Researcher: The surface this binder covers is a patch of helices, strands and loops, where hydrophobic side chains lie among lysines, arginines and histidines. It belongs to PTS sugar transporter subunit IIA from Nitrospinota, possibly one domain of the full protein.

Target: MKISEILSEDFIIANLEPKTKSGVLETLCRFLKEKGIIKDDITLQEALLEREKLGSTGIGENVAIPHAKSDDIDRIFCVFGKSDNGIEYESLDQKPVNFVCLLLAPSNSTGQHLKALARIARLLKSQNLREDILKAKDAAGIYSLILNEDSKFI

Starting minibinder, 68 residues: MEIIIKIFELFHDEFKRIVEEGLNEEELEKLFKKVLKKFKEYTGGEIDDETKEFIEEIFFFQVIQAMQ

The predicted pose of the binder on its target:
């Protein structure tokens, strides 16, 4: 797959202001509602927080990939956010999170959610990509860096 | 729970290979579908949405471990 199938430049937040897990999840859900992707940001936020109770989606290396399913959508959507100052996310490695990729899949999806997760994880495993994203000034710069890294994979 | 553990043991070598070969997302999706099919064979029925989501979360955690 290509990352451009699930992520567009319009879905990149160049600087996330919240400093806590719950604050950033609220911000991302409100963003999706304001974009018209979902109808109820409160319900989605509750689902994401409930998922976090099973184990943090802060996967280490300053990366978090919160994820949920929704009845409001018919395809996978991704929202990518960068935090310059770091987020207290309760990550598995106990480090702050600078890169958040929210993954939203249709409630009836089978395996497409996991495929998108694997692609995102492969991309963000690159320390060079993460460092370059921290230096980027805006969403367009971030998106260009992500697309360039994605071009290295089939 | 016990059925899920047995199924993951059955596919352990294939998962390990996918991870060692660079975590190809298409192969991971194919493996996930094989796991679901085997679960249906063991249970003789359809898989409810909660069970599918639980299996997806196990795969999520294994992807995380591959990043370490």
């Amino acid at each position: 797959m290509k990352i451009s199938e699930i992520l567009s430049e319009d879905f990149i937040i160049a600087n996330l202001e919240p400093k806590t897990k719950s604050g950033v999840l609220e911000t991302l859900c409100r963003f999706l509602k304001e974009k018209g992707i979902i109808k109820d940001d409160i319900t989605l936020q509750e689902a994401l927080l409930e998922r976090e109770k099973l184990g943090s989606t802060g996967i280490g290396e300053n990366v978090a990939i919160p994820h949920a399913k929704s009845d409001d959508i018919d395809r996978i959507f991704c929202v990518f956010g960068k935090s310059d100052n770091g987020i207290e996310y309760e990550s598995l490695d106990q480090k702050p999170v600078n890169f958040v990729c929210l993954l939203l899949a249709p409630s009836n999806s089978t395996g497409q959610h996991l495929k998108a997760l694997a692609r995102i994880a492969r991309l963000l495993k690159s320390q060079n990509l993460r460092e370059d994203i921290l230096k980027a000034k805006d969403a367009a710069g971030i998106y260009s860096l992500i697309l360039n890294e994605d071009s290295k994979f089939i | 729970m016990e059925i899920i553990i047995k199924i993951f043991e059955l596919f352990h070598d294939e998962f390990k290979r996918i991870v060692e070969e660079g975590l190809n997302e298409e192969e991971l999706e194919k493996l996930f579908k094989k796991v679901l099919k085997k679960f249906k064979e063991y249970t003789g029925g359809e898989i409810d949405d909660e069970t599918k989501e639980f299996i997806e979360e196990i795969f999520f955690f294994q992807v995380i471990q591959a990043m370490q």

Modeller: The binder meets that patch mainly through its second and third helices. All the structures and binding effects we discuss are computed, not measured. Each step mutates the baseline, meaning the best binder so far, and is compared with it.

Researcher: The first step pairs Leu23→Ile with Glu56→Asp. Leu23, in a loop, rests against target Arg122, and Glu56, in the third helix, forms a salt bridge with target Lys69. Does the binder bind better?

Modeller: No, it is predicted to bind worse, so the baseline stays. Ile23 touches target Ala118 and hydrogen-bonds to Arg122 through its backbone. Asp56 keeps the bridge and adds target His113. These contacts don't explain the decline.

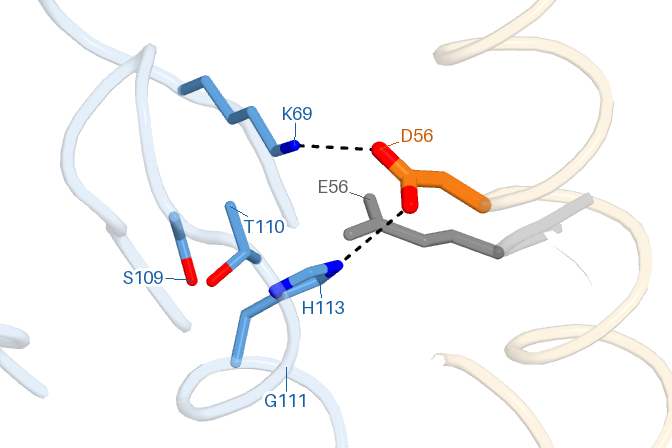
Glu56→Asp near target Lys69 and His113, with the old side chain gray, the new one orange and target residues blue. The close-ups each come from a single predicted structure, whose polar contacts are dashed; the text follows the consensus of the predictions, so the two can differ.

Researcher: Met67, late in the third helix, lies against target Ile59, Ala121 and Lys125. Is Met67→Leu likely to hurt the interaction?

Modeller: No, it is expected to help, and it enters the baseline. Leu67 sits against target Ala121 and Arg122, with a backbone hydrogen bond to Lys125, while binder Phe60 gains target Ile65. Leucine is less flexible than methionine and may fit here at a smaller entropic cost.

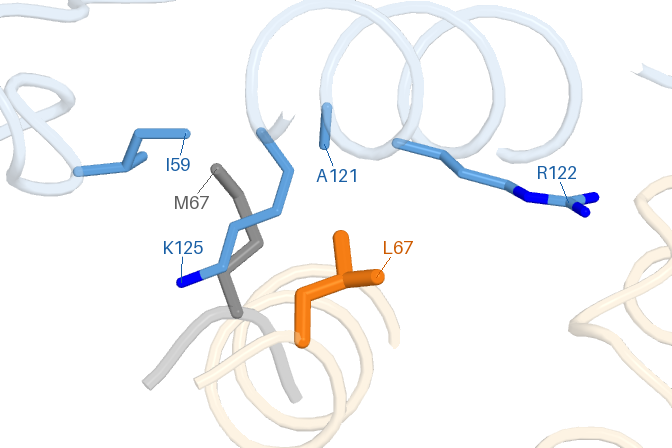
Met67→Leu with target Ile59, Ala121, Arg122 and Lys125.

Researcher: Next are Lys52→Ser and Phe60→Asp, both in the third helix. Lys52 hydrogen-bonds to target Thr110, and Phe60 nestles among target Ile59, Ile65, His67 and Leu117. What affinity change is expected?

Modeller: A large predicted decrease. Ser52 only grazes Thr110. Asp60 bonds to target Arg51 and His67 but leaves the hydrophobic residues, and binder Glu57 loses its own bridge to Arg51. Replacing a ring with a charge in that greasy spot is probably costly, though either mutation could contribute.

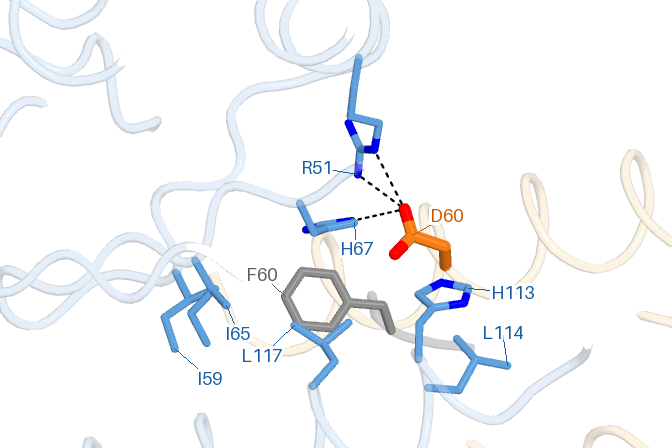
Phe60→Asp with target Arg51, Ile59, Ile65, His67 and Leu117.

Researcher: In the same helix, Glu53 leans on target Lys69 and Phe54 has no lasting target contact. Is binding better with Glu53→Phe and Phe54→Gln?

Modeller: Yes, the prediction is better, and both are carried forward. Phe53 lies against target Arg51, Lys69 and His113, and binder Glu56 gains hydrogen bonds to His113 and the backbone of target Gly111. Gln54 stays off the target. An aromatic face plausibly suits those basic side chains, but the credit belongs to the pair.

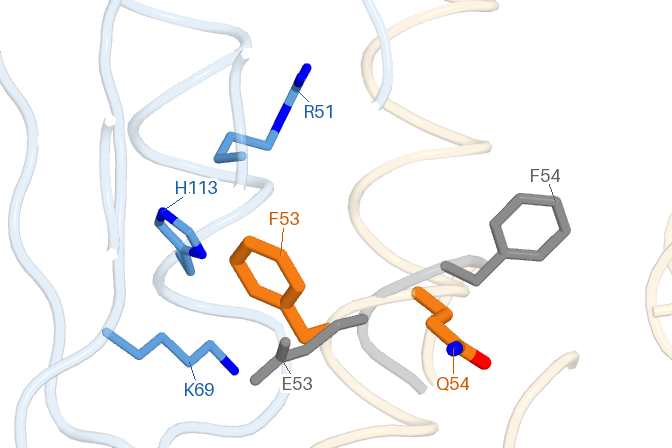
Glu53→Phe and Phe54→Gln with target Arg51, Lys69 and His113.

Researcher: In the second helix, Leu28 brushes target Leu114 and Ala118, while Lys30 makes no stable contact. Would Leu28→Tyr with Lys30→Gln hurt?

Modeller: Yes, it is expected to hurt badly. Tyr28 presses on Ala118, and Gln30 stays clear. Binder Leu23 loses its hydrogen bond to target Arg122, and Phe53 slips off target Lys69 and His113. The larger ring may disturb how the binder sits.

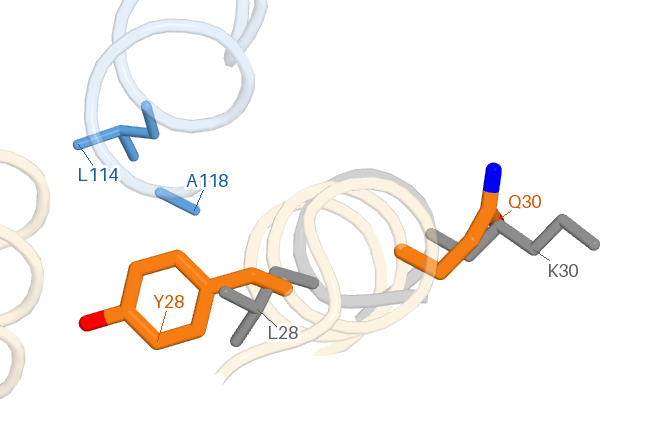
Leu28→Tyr and Lys30→Gln with target Leu114 and Ala118.

Researcher: Glu57, in the third helix, forms a salt bridge with target Arg51 and a hydrogen bond with target His67. What should Glu57→Ala do to affinity?

Modeller: The computed affinity drops sharply. Ala57 touches target Arg51 and Leu54, but a methyl group can make neither polar bond. Since this is a lone mutation, it suggests that the carboxylate is an important anchor.

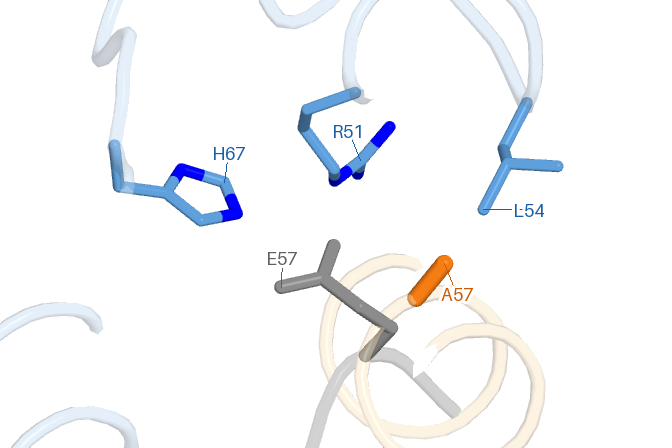
Glu57→Ala with target Arg51, Leu54 and His67.

Researcher: Suppose Glu57→Ala, at that Arg51 and His67 site, comes with Gly22→Gln. Gly22 is a loop residue that skims target Arg122. Does that bind better than the baseline?

Modeller: No, far worse in the prediction. Gln22 makes a backbone hydrogen bond to Arg122, but binder Glu25 loses its bridge there, and Ala57 again lacks the polar bonds. Losing Glu57 is probably enough to account for it.

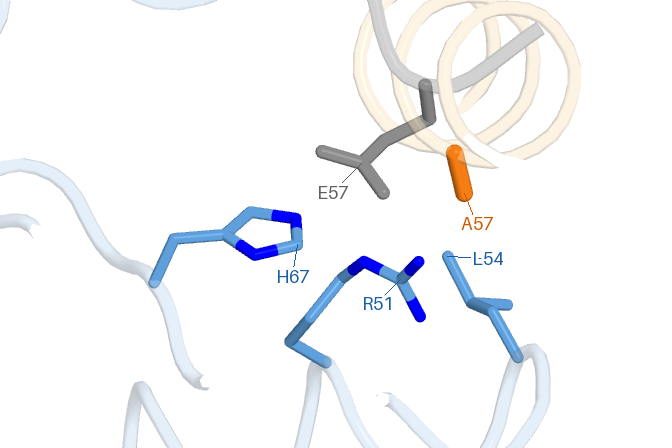
Glu57→Ala, from the paired variant, with target Arg51, Leu54 and His67.

Researcher: What about Leu28→Tyr alone, where the leucine lightly touches target Leu114 and Ala118? Is that likely to hurt?

Modeller: Yes, the predicted loss is large even without Lys30→Gln. Tyr28 again meets Ala118, while binder Leu23 lets go of target Arg122 and Glu29 leaves target Gly111. I infer that there is too little room for tyrosine.

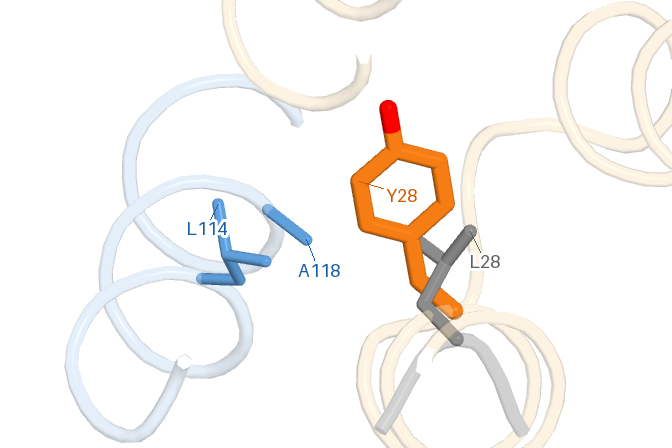
Leu28→Tyr with target Leu114 and Ala118.

Researcher: Leu23 holds target Arg122 through packing and a backbone hydrogen bond, and Lys52 bonds to target Thr110. What change is expected from Leu23→Val with Lys52→Asp?

Modeller: A large decrease in modelled affinity. Val23 keeps both interactions, Asp52 trades Thr110 for a salt bridge with target Lys69, and binder Phe53 loses target His113. The new charge pair may not repay what is lost, but the contacts leave the size of the drop unexplained.

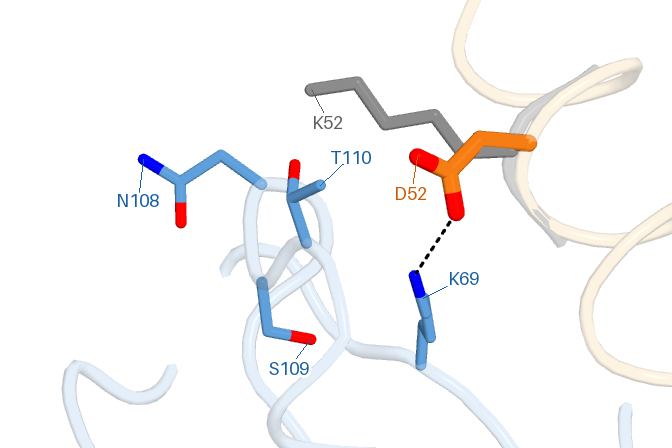
Lys52→Asp with target Lys69, Asn108, Ser109 and Thr110.

Researcher: At those same contacts with Arg122 and Thr110, do Leu23→Tyr and Lys52→Ala improve binding?

Modeller: No, predicted binding is much worse. Tyr23 keeps Arg122 and adds packing and a hydrogen bond at target Ala118. Ala52 loses Thr110, and binder Glu25 and Glu26 lose their hydrogen bonds to the backbone of target Met1. Those losses may outweigh the ring's gains.

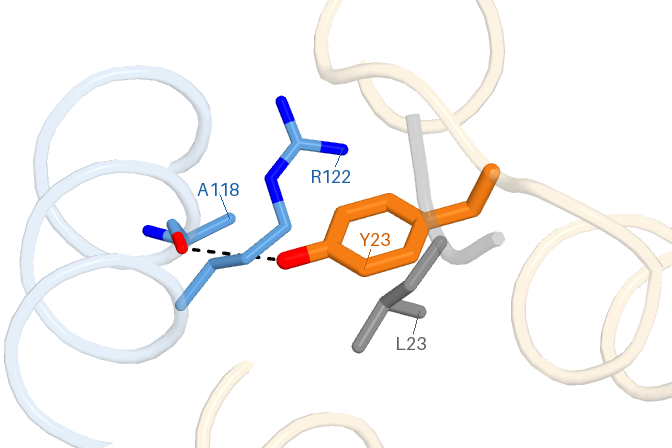
Leu23→Tyr with target Ala118 and Arg122.

Researcher: Ile64, in the third helix, rests on target Ile59. Would Ile64→Val harm the interaction?

Modeller: No, it is predicted to stay about the same, and the baseline keeps isoleucine. Val64 still reaches Ile59, so the extra carbon seems to matter little.

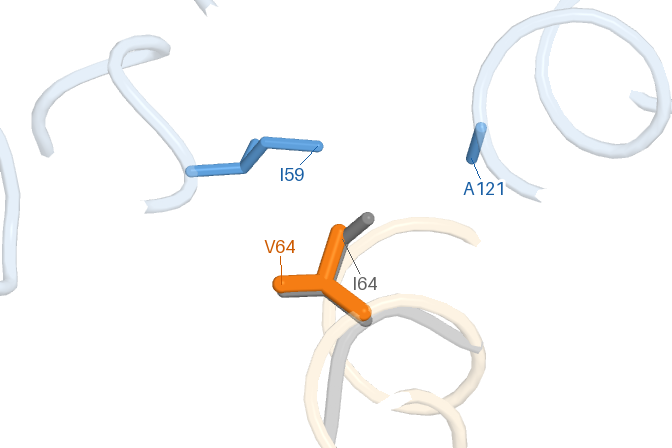
Ile64→Val with target Ile59 and Ala121.

Researcher: Leu36, in the second helix, just reaches target Thr110, and Phe60 sits among target Ile59, Ile65, His67 and Leu117. How should affinity change with Leu36→Tyr and Phe60→Trp?

Modeller: The prediction is a decrease. Tyr36 settles against Thr110. Trp60 touches target Leu117 and Ala118 but loses both isoleucines and His67, and binder Phe53 comes away from target Lys69 and His113. Tryptophan may be too bulky to sit as phenylalanine does, though Tyr36 could share the blame.

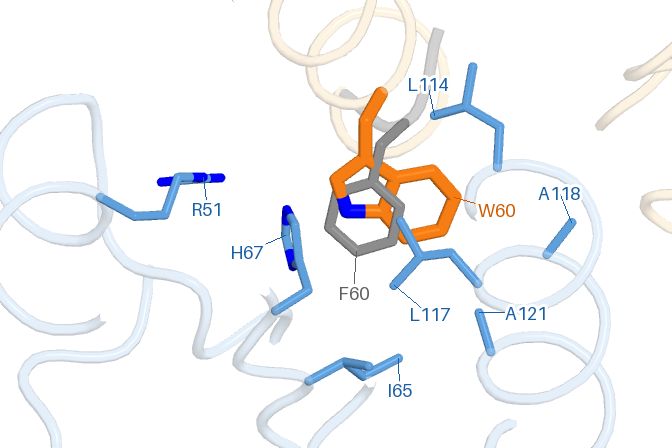
Phe60→Trp with target Ile65, His67, Leu117 and Ala118.

Researcher: Ala66, in the third helix, has no persistent contact with the target. Does Ala66→Ile bind better?

Modeller: No, it is computed to bind far worse. Ile66 doesn't reach the target either, yet neighbouring Leu67 loses target Ala121 and its bond to Lys125, and Phe60 loses target Ile65. A bulkier, beta-branched residue may distort the helix end or its packing within the binder.

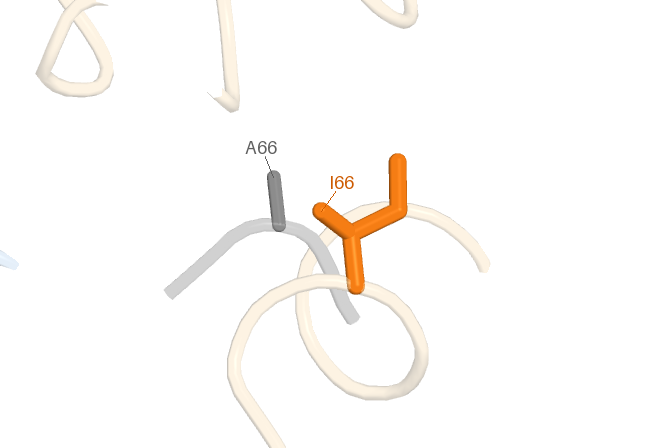
Ala66→Ile, with no target residue close enough to draw.

Researcher: In that helix, Phe59 covers target Leu114, and Leu67 meets target Ala121, Arg122 and Lys125. Are Phe59→His and Leu67→Val likely to hurt?

Modeller: Yes, severely, according to the prediction. Neither new residue keeps a steady contact, and the binder shifts on the target, with its Glu50 now bridging to target Lys69. A more polar ring and a shorter side chain probably weaken the hydrophobic footing, though I can't separate their effects.

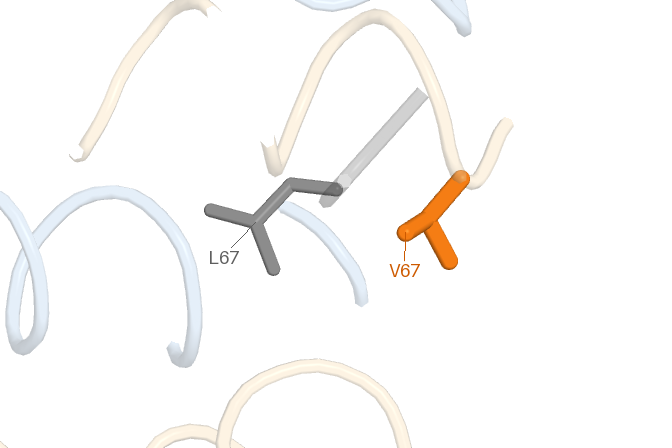
Leu67→Val, with the old binder laid onto the new pose and no target residue close enough to draw.

Researcher: Now Lys52→His accompanies Phe60→Trp, changing the hydrogen bond partner of target Thr110 and the ring beside target Ile59, Ile65, His67 and Leu117. What is the expected effect on affinity?

Modeller: A large predicted fall. His52 touches Thr110 without the hydrogen bond. Trp60 spreads across target His67, Leu114, Leu117, Ala118 and Ala121, but again misses both isoleucines, and binder Leu23 loses its bond to target Arg122. A broader contact can apparently be a poorer fit, although neither mutation is isolated.

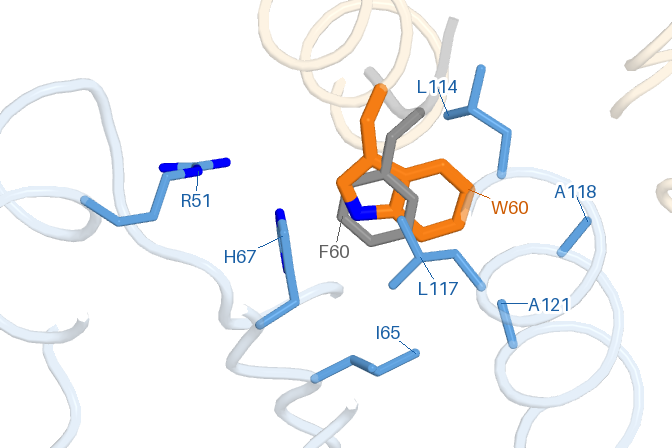
Phe60→Trp with target Ile65, His67, Leu114, Leu117, Ala118 and Ala121.

Researcher: Glu25, in the second helix, bridges to target Arg119 and Arg122, hydrogen-bonds to the Met1 backbone and lies against Lys115. Is binding better with Glu25→Ala?

Modeller: No, the predicted binding is worse. Ala25 retains only the contact with Lys115. The likely cost is leaving those arginines without their acidic partner.

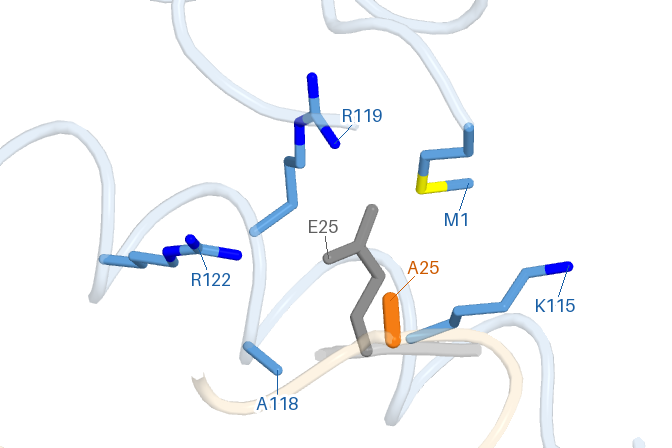
Glu25→Ala with target Met1, Lys115, Arg119 and Arg122.

Researcher: Glu29, a turn further along, touches target Gly111 and forms a salt bridge with target Lys115. Would Glu29→Tyr hurt?

Modeller: Yes, it is expected to weaken binding. Tyr29 touches both residues and hydrogen-bonds to the backbone of target Thr110, but the salt bridge is gone, as is binder Lys52's bond to Thr110. The negative charge seems more useful here than a ring.

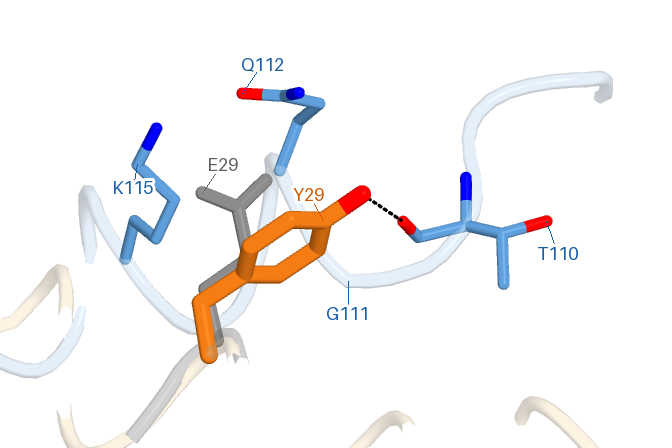
Glu29→Tyr with target Thr110, Gly111 and Lys115.

Researcher: Which design comes out best overall?

Modeller: The one carrying Met67→Leu, Glu53→Phe and Phe54→Gln. It is predicted to bind far better than the start, and its modelled interface is confident.

Its sequence: MEIIIKIFELFHDEFKRIVEEGLNEEELEKLFKKVLKKFKEYTGGEIDDETKFQIEEIFFFQVIQALQ

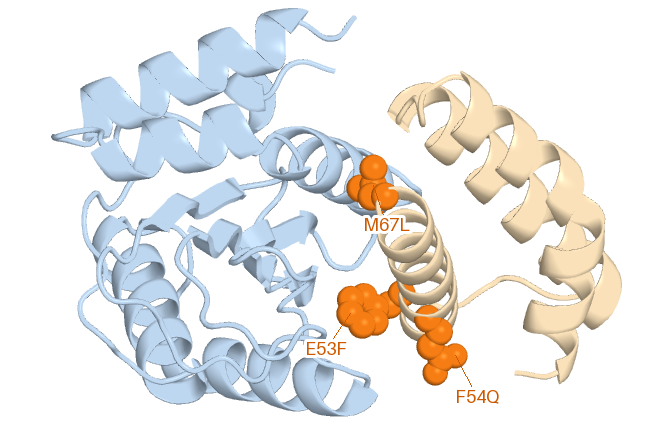
The final complex, with the target pale blue, the binder pale orange and the side chains that differ from the start as orange spheres.

Researcher: So what does this target want from a binder?

Modeller: The predictions favor a closely fitted hydrophobic centre with acidic residues around it. In the centre, binder Phe60 meets target Ile59, Ile65, His67 and Leu117, while Phe32 and Phe59 cover target Leu114. Leucine is preferred to methionine at binder position 67, and either isoleucine or valine serves at 64. Phe53, introduced together with Gln54, offers an aromatic face to target Arg51, Lys69 and His113.

Among the acids, the strongest case is for Glu57, facing target Arg51 and His67. Next come Glu25, facing the target's Arg119 and Arg122, and Glu29, facing its Lys115. Binder Glu26 and Glu56 add bridges to target Lys115 and Lys69.

The predictions argue against removing the acids at binder positions 25, 29 and 57, and against tyrosine at 28 or isoleucine at 66, even though those two positions have little or no target contact. They also favor keeping Leu23, Lys52 and Phe60, with less certainty about each, because every replacement came paired with another mutation.